# Fitting an antibody to a basic patch on an IS3 family transposase

Lysine and arginine pose a double problem for a binder. Their charged tips are costly to pull out of water, while their long hydrocarbon stems offer surface to pack against. The site considered here, on an IS3 family transposase from Piscirickettsia salmonis, presented both residues across a loop and its neighboring helices.

Target sequence: MVACNLVTLPRASYYRKKQHQSDDAEIISELKTLASKHKRWGCDKMVAYLKNKGKPWNHKRIRRVYIEMGLNT

Starting antibody Fv: VH: EVKLVESGGGLVQPGGSLRLACATSGFTFSNYEMSWVRQPPGKALEWLGFIRSKKDGGTTEYSASVKGRFTISRDNSQSSLYLQMNTLRAEDSATYYCARNIRGYSTAIDYWGQGTLVTVSA VL: DIVMTQSPSSLAVSAGEKVTMNCKSSQSLYDWYTGKNDLAWYQQKPGQSPKLLIYWASTRASGVPDRFTGSGSGTDFALTISSVQAEDLAVYYCKQDSNLDTFGGGTKLEIK

Predicted structure:
Amino acid sequence: MVACNLVTLPRASYYRKKQHQSDDAEIISELKTLASKHKRWGCDKMVAYLKNKGKPWNHKRIRRVYIEMGLNT
Amino acid sequence: EVKLVESGGGLVQPGGSLRLACATSGFTFSNYEMSWVRQPPGKALEWLGFIRSKKDGGTTEYSASVKGRFTISRDNSQSSLYLQMNTLRAEDSATYYCARNIRGYSTAIDYWGQGTLVTVSA
Amino acid sequence: DIVMTQSPSSLAVSAGEKVTMNCKSSQSLYDWYTGKNDLAWYQQKPGQSPKLLIYWASTRASGVPDRFTGSGSGTDFALTISSVQAEDLAVYYCKQDSNLDTFGGGTKLEIK
Repeated sequence: MVACNLVTLPRASYYRKKQHQSDDAEIISELKTLASKHKRWGCDKMVAYLKNKGKPWNHKRIRRVYIEMGLNT
Repeated sequence: EVKLVESGGGLVQPGGSLRLACATSGFTFSNYEMSWVRQPPGKALEWLGFIRSKKDGGTTEYSASVKGRFTISRDNSQSSLYLQMNTLRAEDSATYYCARNIRGYSTAIDYWGQGTLVTVSA
Repeated sequence: DIVMTQSPSSLAVSAGEKVTMNCKSSQSLYDWYTGKNDLAWYQQKPGQSPKLLIYWASTRASGVPDRFTGSGSGTDFALTISSVQAEDLAVYYCKQDSNLDTFGGGTKLEIK
């Protein structure tokens, strides 16, 4: 109880930021692995692979992360 | 209707640089992955690298033979593909082809330019 | 790197004959996502740019005559021309695009 009352961020906003960062990190890790193994794969094939593997992320979110990773390389 | 026209080839000394251009028309350039392929006189075709479509982030991959020396880029507003070649060597002498990859999950090359000749000679 | 080996390096036949040329890859070209093999065939006539004949090992590109047939899977592929014509004089290249792209060394077809 104590720690949440001492921050300027709303409690709900804090948990949304934490969850968002965690989910993106896992997507980044999976896409890095696929990119290193399958240099010919584009976004659509990586999305299909991850969905077939049972990952919970929708195509728009994976695509956003894919594009952000491409801009950094 | 689809046209790919390479330019910028010529004679260059070893260690020099050259920039090739490929003007495209007759298709929506930004939707296509594009490749560069070369062919030394009397030799086999050699794939050099590709650049992804705008949708796929426009990132590049290269063959080991040119990685670090060649840079592929695109200008989607001008429907143009480029190859920057640095630190040229005699073995880089070839006809250089601009190539369009077919859309979909095949990445076969469905259209080729006529090629531009690069000669690297002391 | 996936190495592509074509055989024979050259051959000569009479018009109307059937020819088969081979392409072997150092790794399987099977793609789980498409259920296809990532293998294409290109024809290059003297003095011309290459032209796509076959992709996915056996799918003819638009406008390619029925006499051209691609076959094989995994690591072993073939291009067959059922009745060779004079205009088929060319070098034929296979190319994989499973992990980046690699061309084979080519098979030169001559017509007597």

HC and LC mark the antibody's heavy and light chains, each numbered sequentially. Each candidate carried one replacement and was compared with the baseline, the best design up to that point. All structures and binding effects were computed, not measured in experiments.

## LC D31S

The first candidate, LC D31S, was predicted to bind more weakly than the starting design. LC Asp31, in CDR-L1, had formed a salt bridge with target Lys45. With serine, the model found no reliable pose, plausibly because a neutral hydroxyl is a poor substitute for a carboxylate beside lysine. Aspartate stayed.

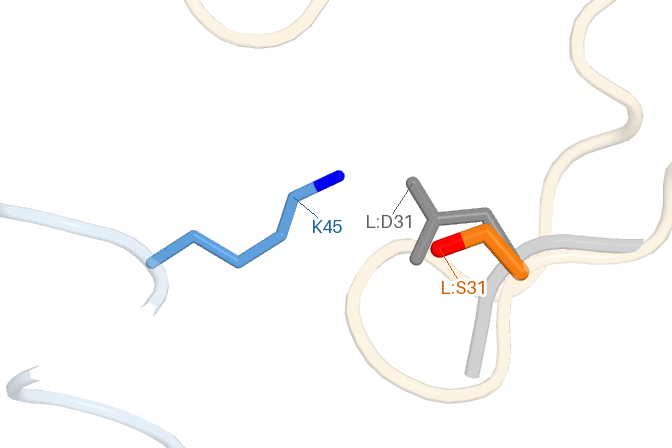
LC D31S overlaid on the earlier pose near target Lys45, with the old side chain gray, the new one orange and the target blue. Here and below, any dashes link polar atoms that lie close in one sampled model; some don't hold up in repeat predictions, and the text doesn't count them.

## HC G57Q

Predicted binding was much stronger with HC G57Q, in CDR-H2. Glycine had made no consistent contact, whereas glutamine lay against target Ile67, Gly70 and Leu71. Covering this nonpolar stretch of helix probably explained much of the gain.

Other contacts shifted too. HC Arg52 gained a hydrogen bond to the backbone of target Trp41, HC Asp56 bonded to target Tyr66 through its side chain instead of its backbone, and LC Trp32 met target Lys45. This candidate became the baseline.

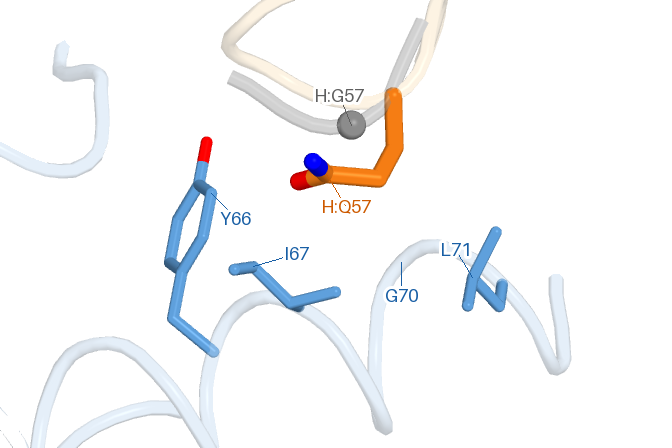
HC G57Q with target Tyr66, Ile67, Gly70 and Leu71.

## HC E33P

HC E33P made the antibody far less likely to bind, by the model. The CDR-H1 glutamate had formed a salt bridge with target Arg40, and no dependable complex emerged without it. Proline removed the charge and may also have distorted the backbone, effects this candidate could not separate.

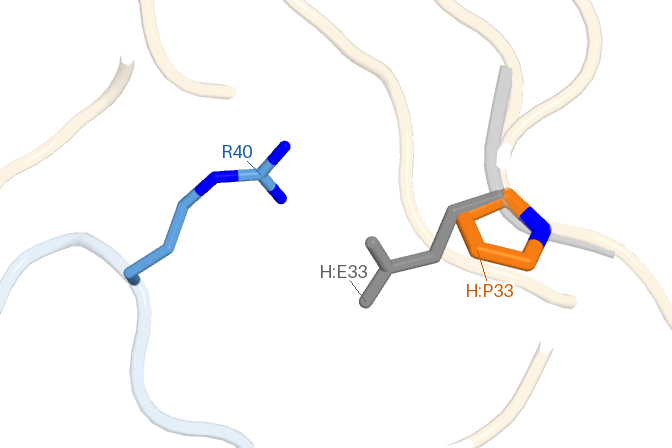
HC E33P overlaid on the earlier pose beside target Arg40.

## LC D31A

Alanine in CDR-L1, LC D31A, was predicted to weaken binding sharply. As with serine, target Lys45 lost its salt-bridge partner and the antibody's placement became uncertain. That both a polar and a nonpolar small residue fell short suggested that the negative charge mattered.

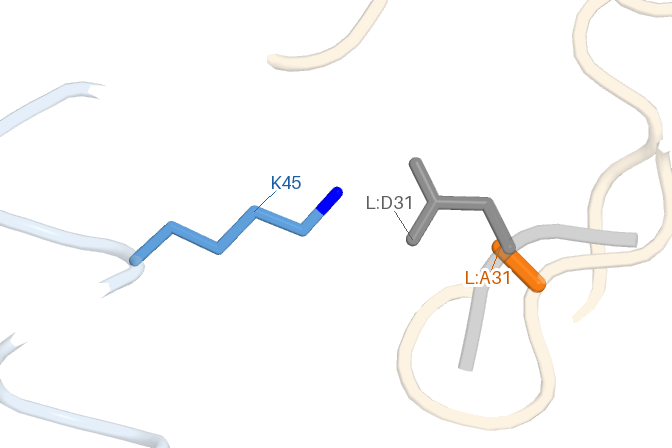
LC D31A overlaid on the earlier pose beside target Lys45.

## HC T59K

With HC T59K, in CDR-H2, predicted binding was weaker. Threonine had rested against target Gly70, while the longer lysine reached target Thr73 instead. HC Arg52 traded its hydrogen bonds to the target backbone at Lys39 and Trp41 for bonding at Arg40, and HC Asp56 lost its bond to the backbone of target Cys43. Lysine seemed to have unsettled the loop, and threonine was retained.

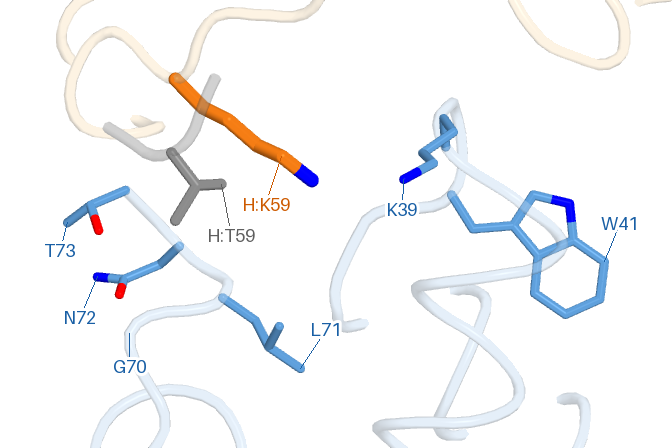
HC T59K with target Lys39, Trp41, Gly70 and Thr73.

## HC D56E

Lengthening a CDR-H2 acid through HC D56E was predicted to strengthen binding. Like aspartate, glutamate hydrogen-bonded to target Tyr66 and the backbone of target Cys43, and lay against the tyrosine. It also reached target Gly42.

The extra methylene may have seated the carboxylate more comfortably at the start of a helix, where backbone amides often welcome negative charge. The gain came despite the loss of a salt bridge between HC Lys55 and target Asp44. The baseline now carried HC D56E/G57Q.

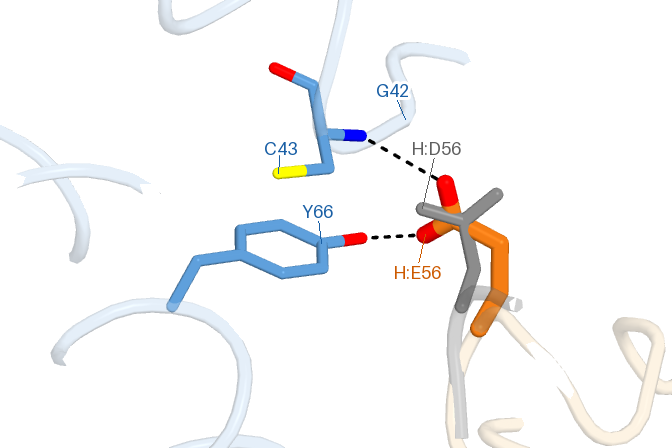
HC D56E with target Gly42, Cys43 and Tyr66.

## HC T107R

The CDR-H3 replacement HC T107R left predicted binding much weaker. Threonine had nestled against target Arg40. Arginine kept that contact and added a hydrogen bond to the same residue's backbone, but it also brought positive charges together. That repulsion probably outweighed both the new bond and the end of a similar encounter between HC Lys67 and target Lys39.

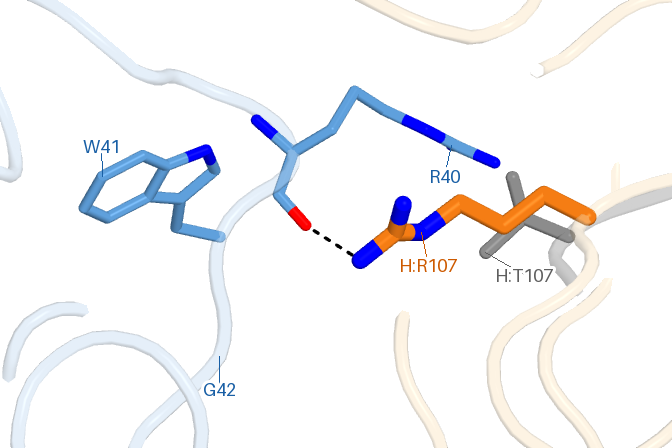
HC T107R with target Arg40, Trp41 and Gly42.

## LC N99Y

Predicted binding was essentially unchanged by LC N99Y, in CDR-L3. Asparagine had hydrogen-bonded to the backbone of target Lys39, and tyrosine leaned against that residue instead. The exchange appeared roughly even, so the baseline kept asparagine.

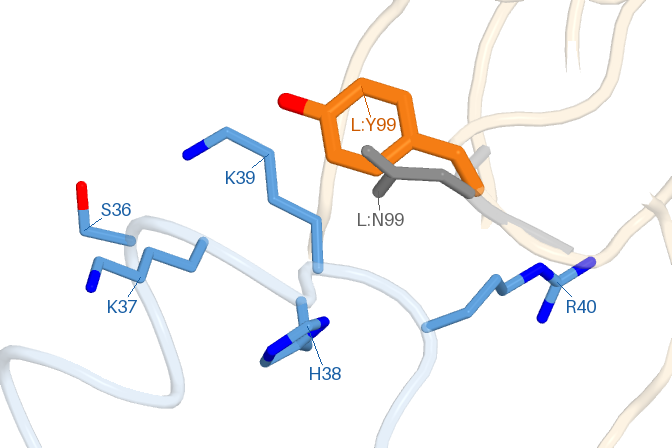
LC N99Y with target residues Ser36 through Arg40.

## HC E56P

By the model, the HC E56P candidate was far less likely to bind. Glutamate had hydrogen-bonded to target Tyr66 and the Cys43 backbone, which a proline side chain cannot do. The ring may also have strained CDR-H2, but no trustworthy pose was available to check.

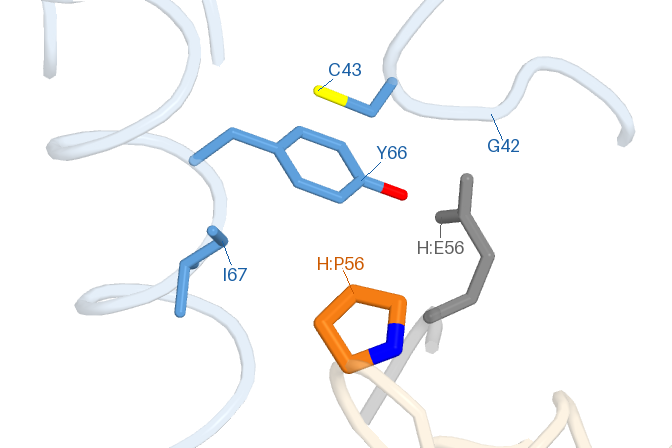
HC E56P overlaid on the earlier pose near target Gly42, Cys43, Tyr66 and Ile67.

## HC E56Q

Exchanging acid for amide with HC E56Q greatly weakened predicted binding. Glutamine is nearly the same size as glutamate and can form hydrogen bonds, yet the model could no longer place the antibody with confidence. The site around target Gly42, Cys43 and Tyr66 therefore seemed to need the carboxylate itself.

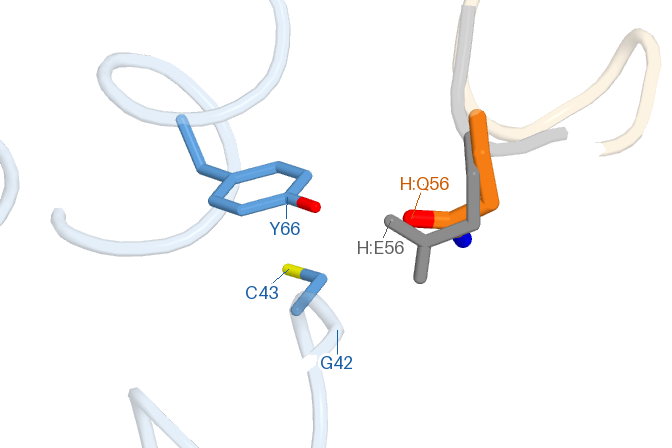
HC E56Q overlaid on the earlier pose near target Gly42, Cys43 and Tyr66.

## LC D97Q

LC D97Q, in CDR-L3, made little difference to predicted binding. Both aspartate and glutamine only grazed target Arg40, which may explain why this charge was dispensable. LC Asn99 lost its hydrogen bond to the backbone of target Lys39 at no evident cost. The replacement was not carried forward.

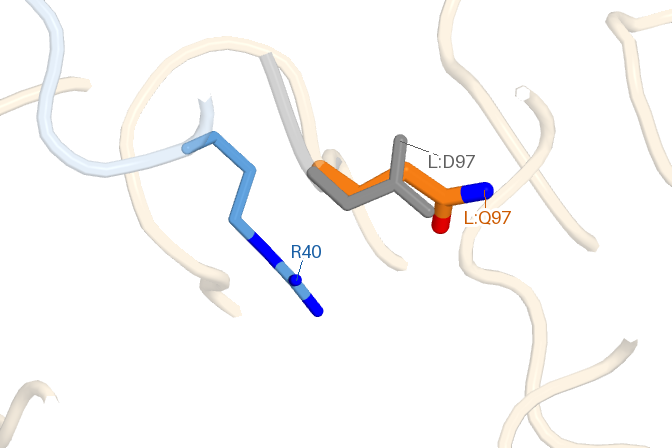
LC D97Q with target Arg40.

## HC E56R

A charge reversal, HC E56R, was predicted to weaken binding severely. Arginine lost glutamate's hydrogen bonds and merely brushed target Trp41, Gly42, Tyr66, Leu71 and Asn72. HC Arg52 also let go of the backbone of target Trp41, and HC Gln57 came away from target Ile67 and Gly70. A bulky cation apparently could not occupy the acid's place, and displaced its neighbors.

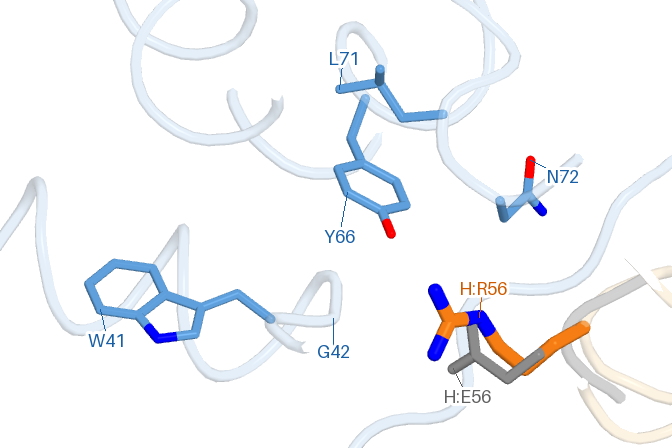
HC E56R, with the old binder overlaid on the new pose, near target Trp41, Gly42, Tyr66, Leu71 and Asn72.

## LC Y33D

Modelled binding became much weaker with LC Y33D. The CDR-L1 tyrosine had covered target Asp44, Lys45 and Ala48, and the aspartate candidate yielded no convincing arrangement. Although an acid might seem suited to the lysine, it gave up the broad aromatic surface and may have been repelled by target Asp44.

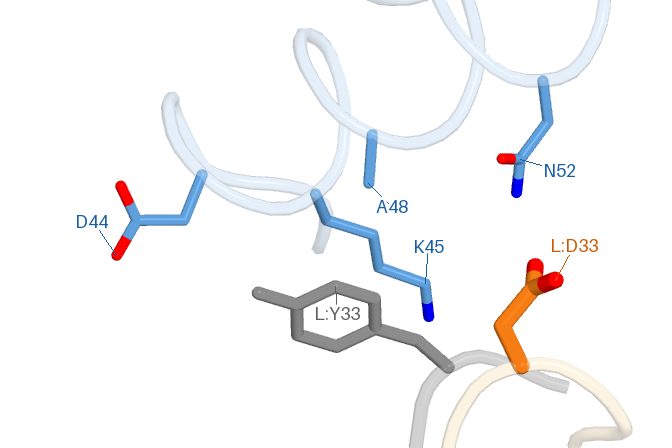
LC Y33D overlaid on the earlier pose near target Asp44, Lys45, Ala48 and Asn52.

## HC F50L

The model rated HC F50L, in CDR-H2, far less likely to bind. Phenylalanine had pressed against target Arg40, while leucine left the binding mode unresolved. Hydrophobicity alone seemed insufficient, perhaps because an aromatic ring offers arginine a flat, electron-rich face that leucine lacks.

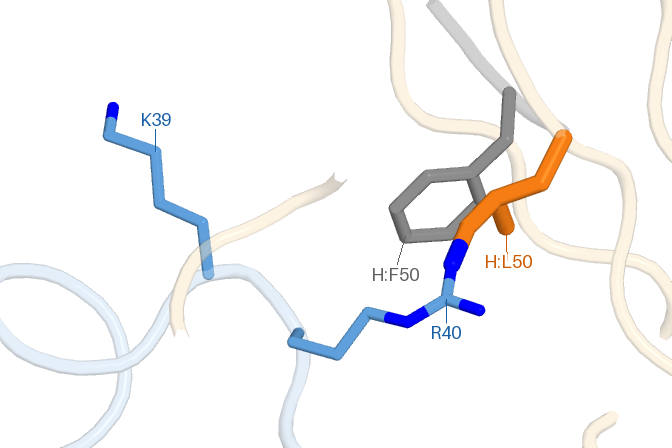
HC F50L with target Lys39 and Arg40.

## LC L100W

Enlarging a CDR-L3 side chain with LC L100W weakened predicted binding substantially. Leucine had sat against target Lys39. Tryptophan may have been too large for that space, although without a reliable structure, crowding remained a guess.

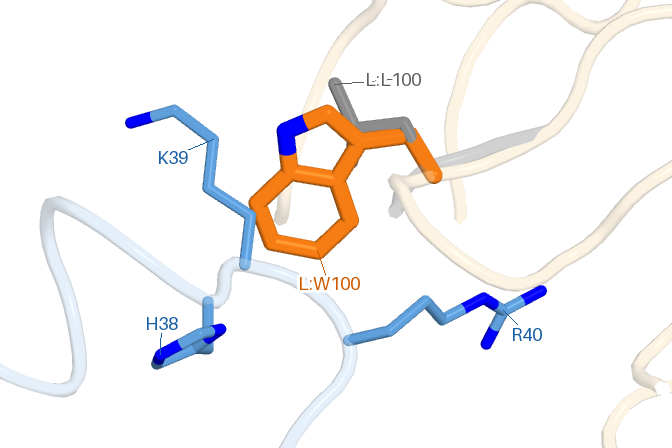
LC L100W overlaid on the earlier pose near target His38, Lys39 and Arg40.

## LC D101E

LC D101E, also in CDR-L3, gave weaker predicted binding. Both acids formed a salt bridge with target Arg40, and HC Thr107 even gained a hydrogen bond to that arginine. The contacts did not explain the decline, and the baseline kept aspartate.

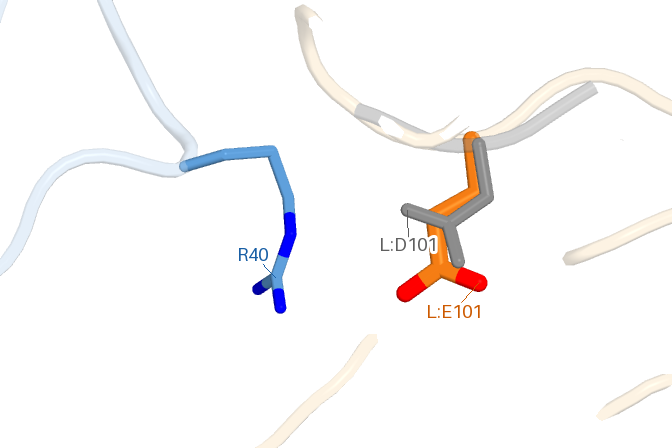
LC D101E with target Arg40.

## HC T107D

Placing an acid in CDR-H3 with HC T107D was predicted to weaken binding greatly. Aspartate preserved threonine's packing against target Arg40 and added a salt bridge, so the contacts alone offered no explanation. One possibility was that, with HC Glu33 and LC Asp101 already pairing with this arginine, another carboxylate cost more in repulsion and lost hydration than it returned.

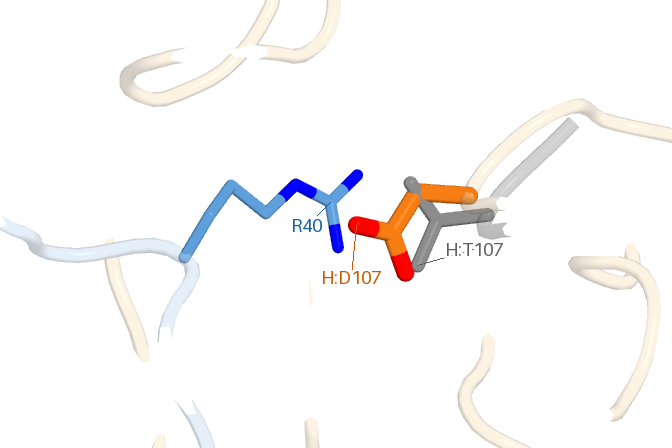
HC T107D with target Arg40.

## The final design: HC D56E/G57Q

The best design overall carried HC D56E/G57Q, adjacent replacements in CDR-H2. Its predicted binding was much stronger than that of the starting antibody, with moderate confidence in the modelled interface.

Final sequence: VH: EVKLVESGGGLVQPGGSLRLACATSGFTFSNYEMSWVRQPPGKALEWLGFIRSKKEQGTTEYSASVKGRFTISRDNSQSSLYLQMNTLRAEDSATYYCARNIRGYSTAIDYWGQGTLVTVSA VL: DIVMTQSPSSLAVSAGEKVTMNCKSSQSLYDWYTGKNDLAWYQQKPGQSPKLLIYWASTRASGVPDRFTGSGSGTDFALTISSVQAEDLAVYYCKQDSNLDTFGGGTKLEIK

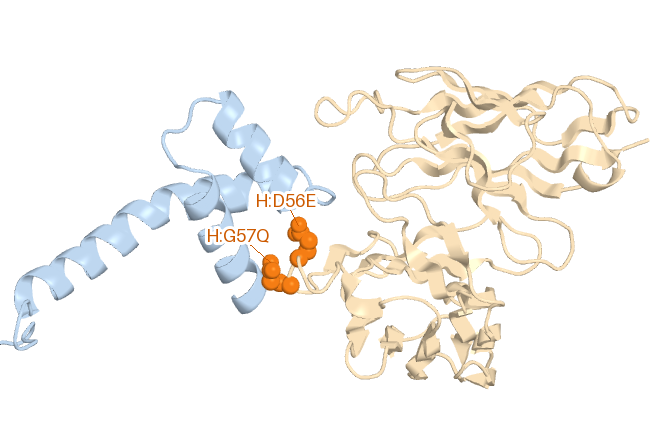
The whole final complex, with the target pale blue, the antibody pale orange and the HC D56E/G57Q side chains as orange spheres.

## What this target wants from a binder

The predictions favored surrounding target Arg40 with glutamate at HC 33, aspartate at LC 101, an aromatic ring at HC 50 and a small, neutral threonine at HC 107. The target's lysines called for a similar mix of charge and packing: LC Leu100 against Lys39, and LC Asp31 and LC Tyr33 against Lys45.

In CDR-H2, the model preferred an acid at HC 56, glutamate over aspartate, to engage target Tyr66 and the Cys43 backbone. It also favored glutamine over glycine at HC 57 to cover target Ile67, Gly70 and Leu71, with threonine alongside at HC 59. LC 97 and LC 99 each tolerated the replacement tried.

The predictions argued against neutralizing the closely engaged acids, removing the rings at HC 50 or LC 33, or enlarging the side chains at HC 59, LC 100 or LC 101. They also disfavored either charge at HC 107: even on this basic surface, an extra salt bridge did not guarantee stronger predicted binding.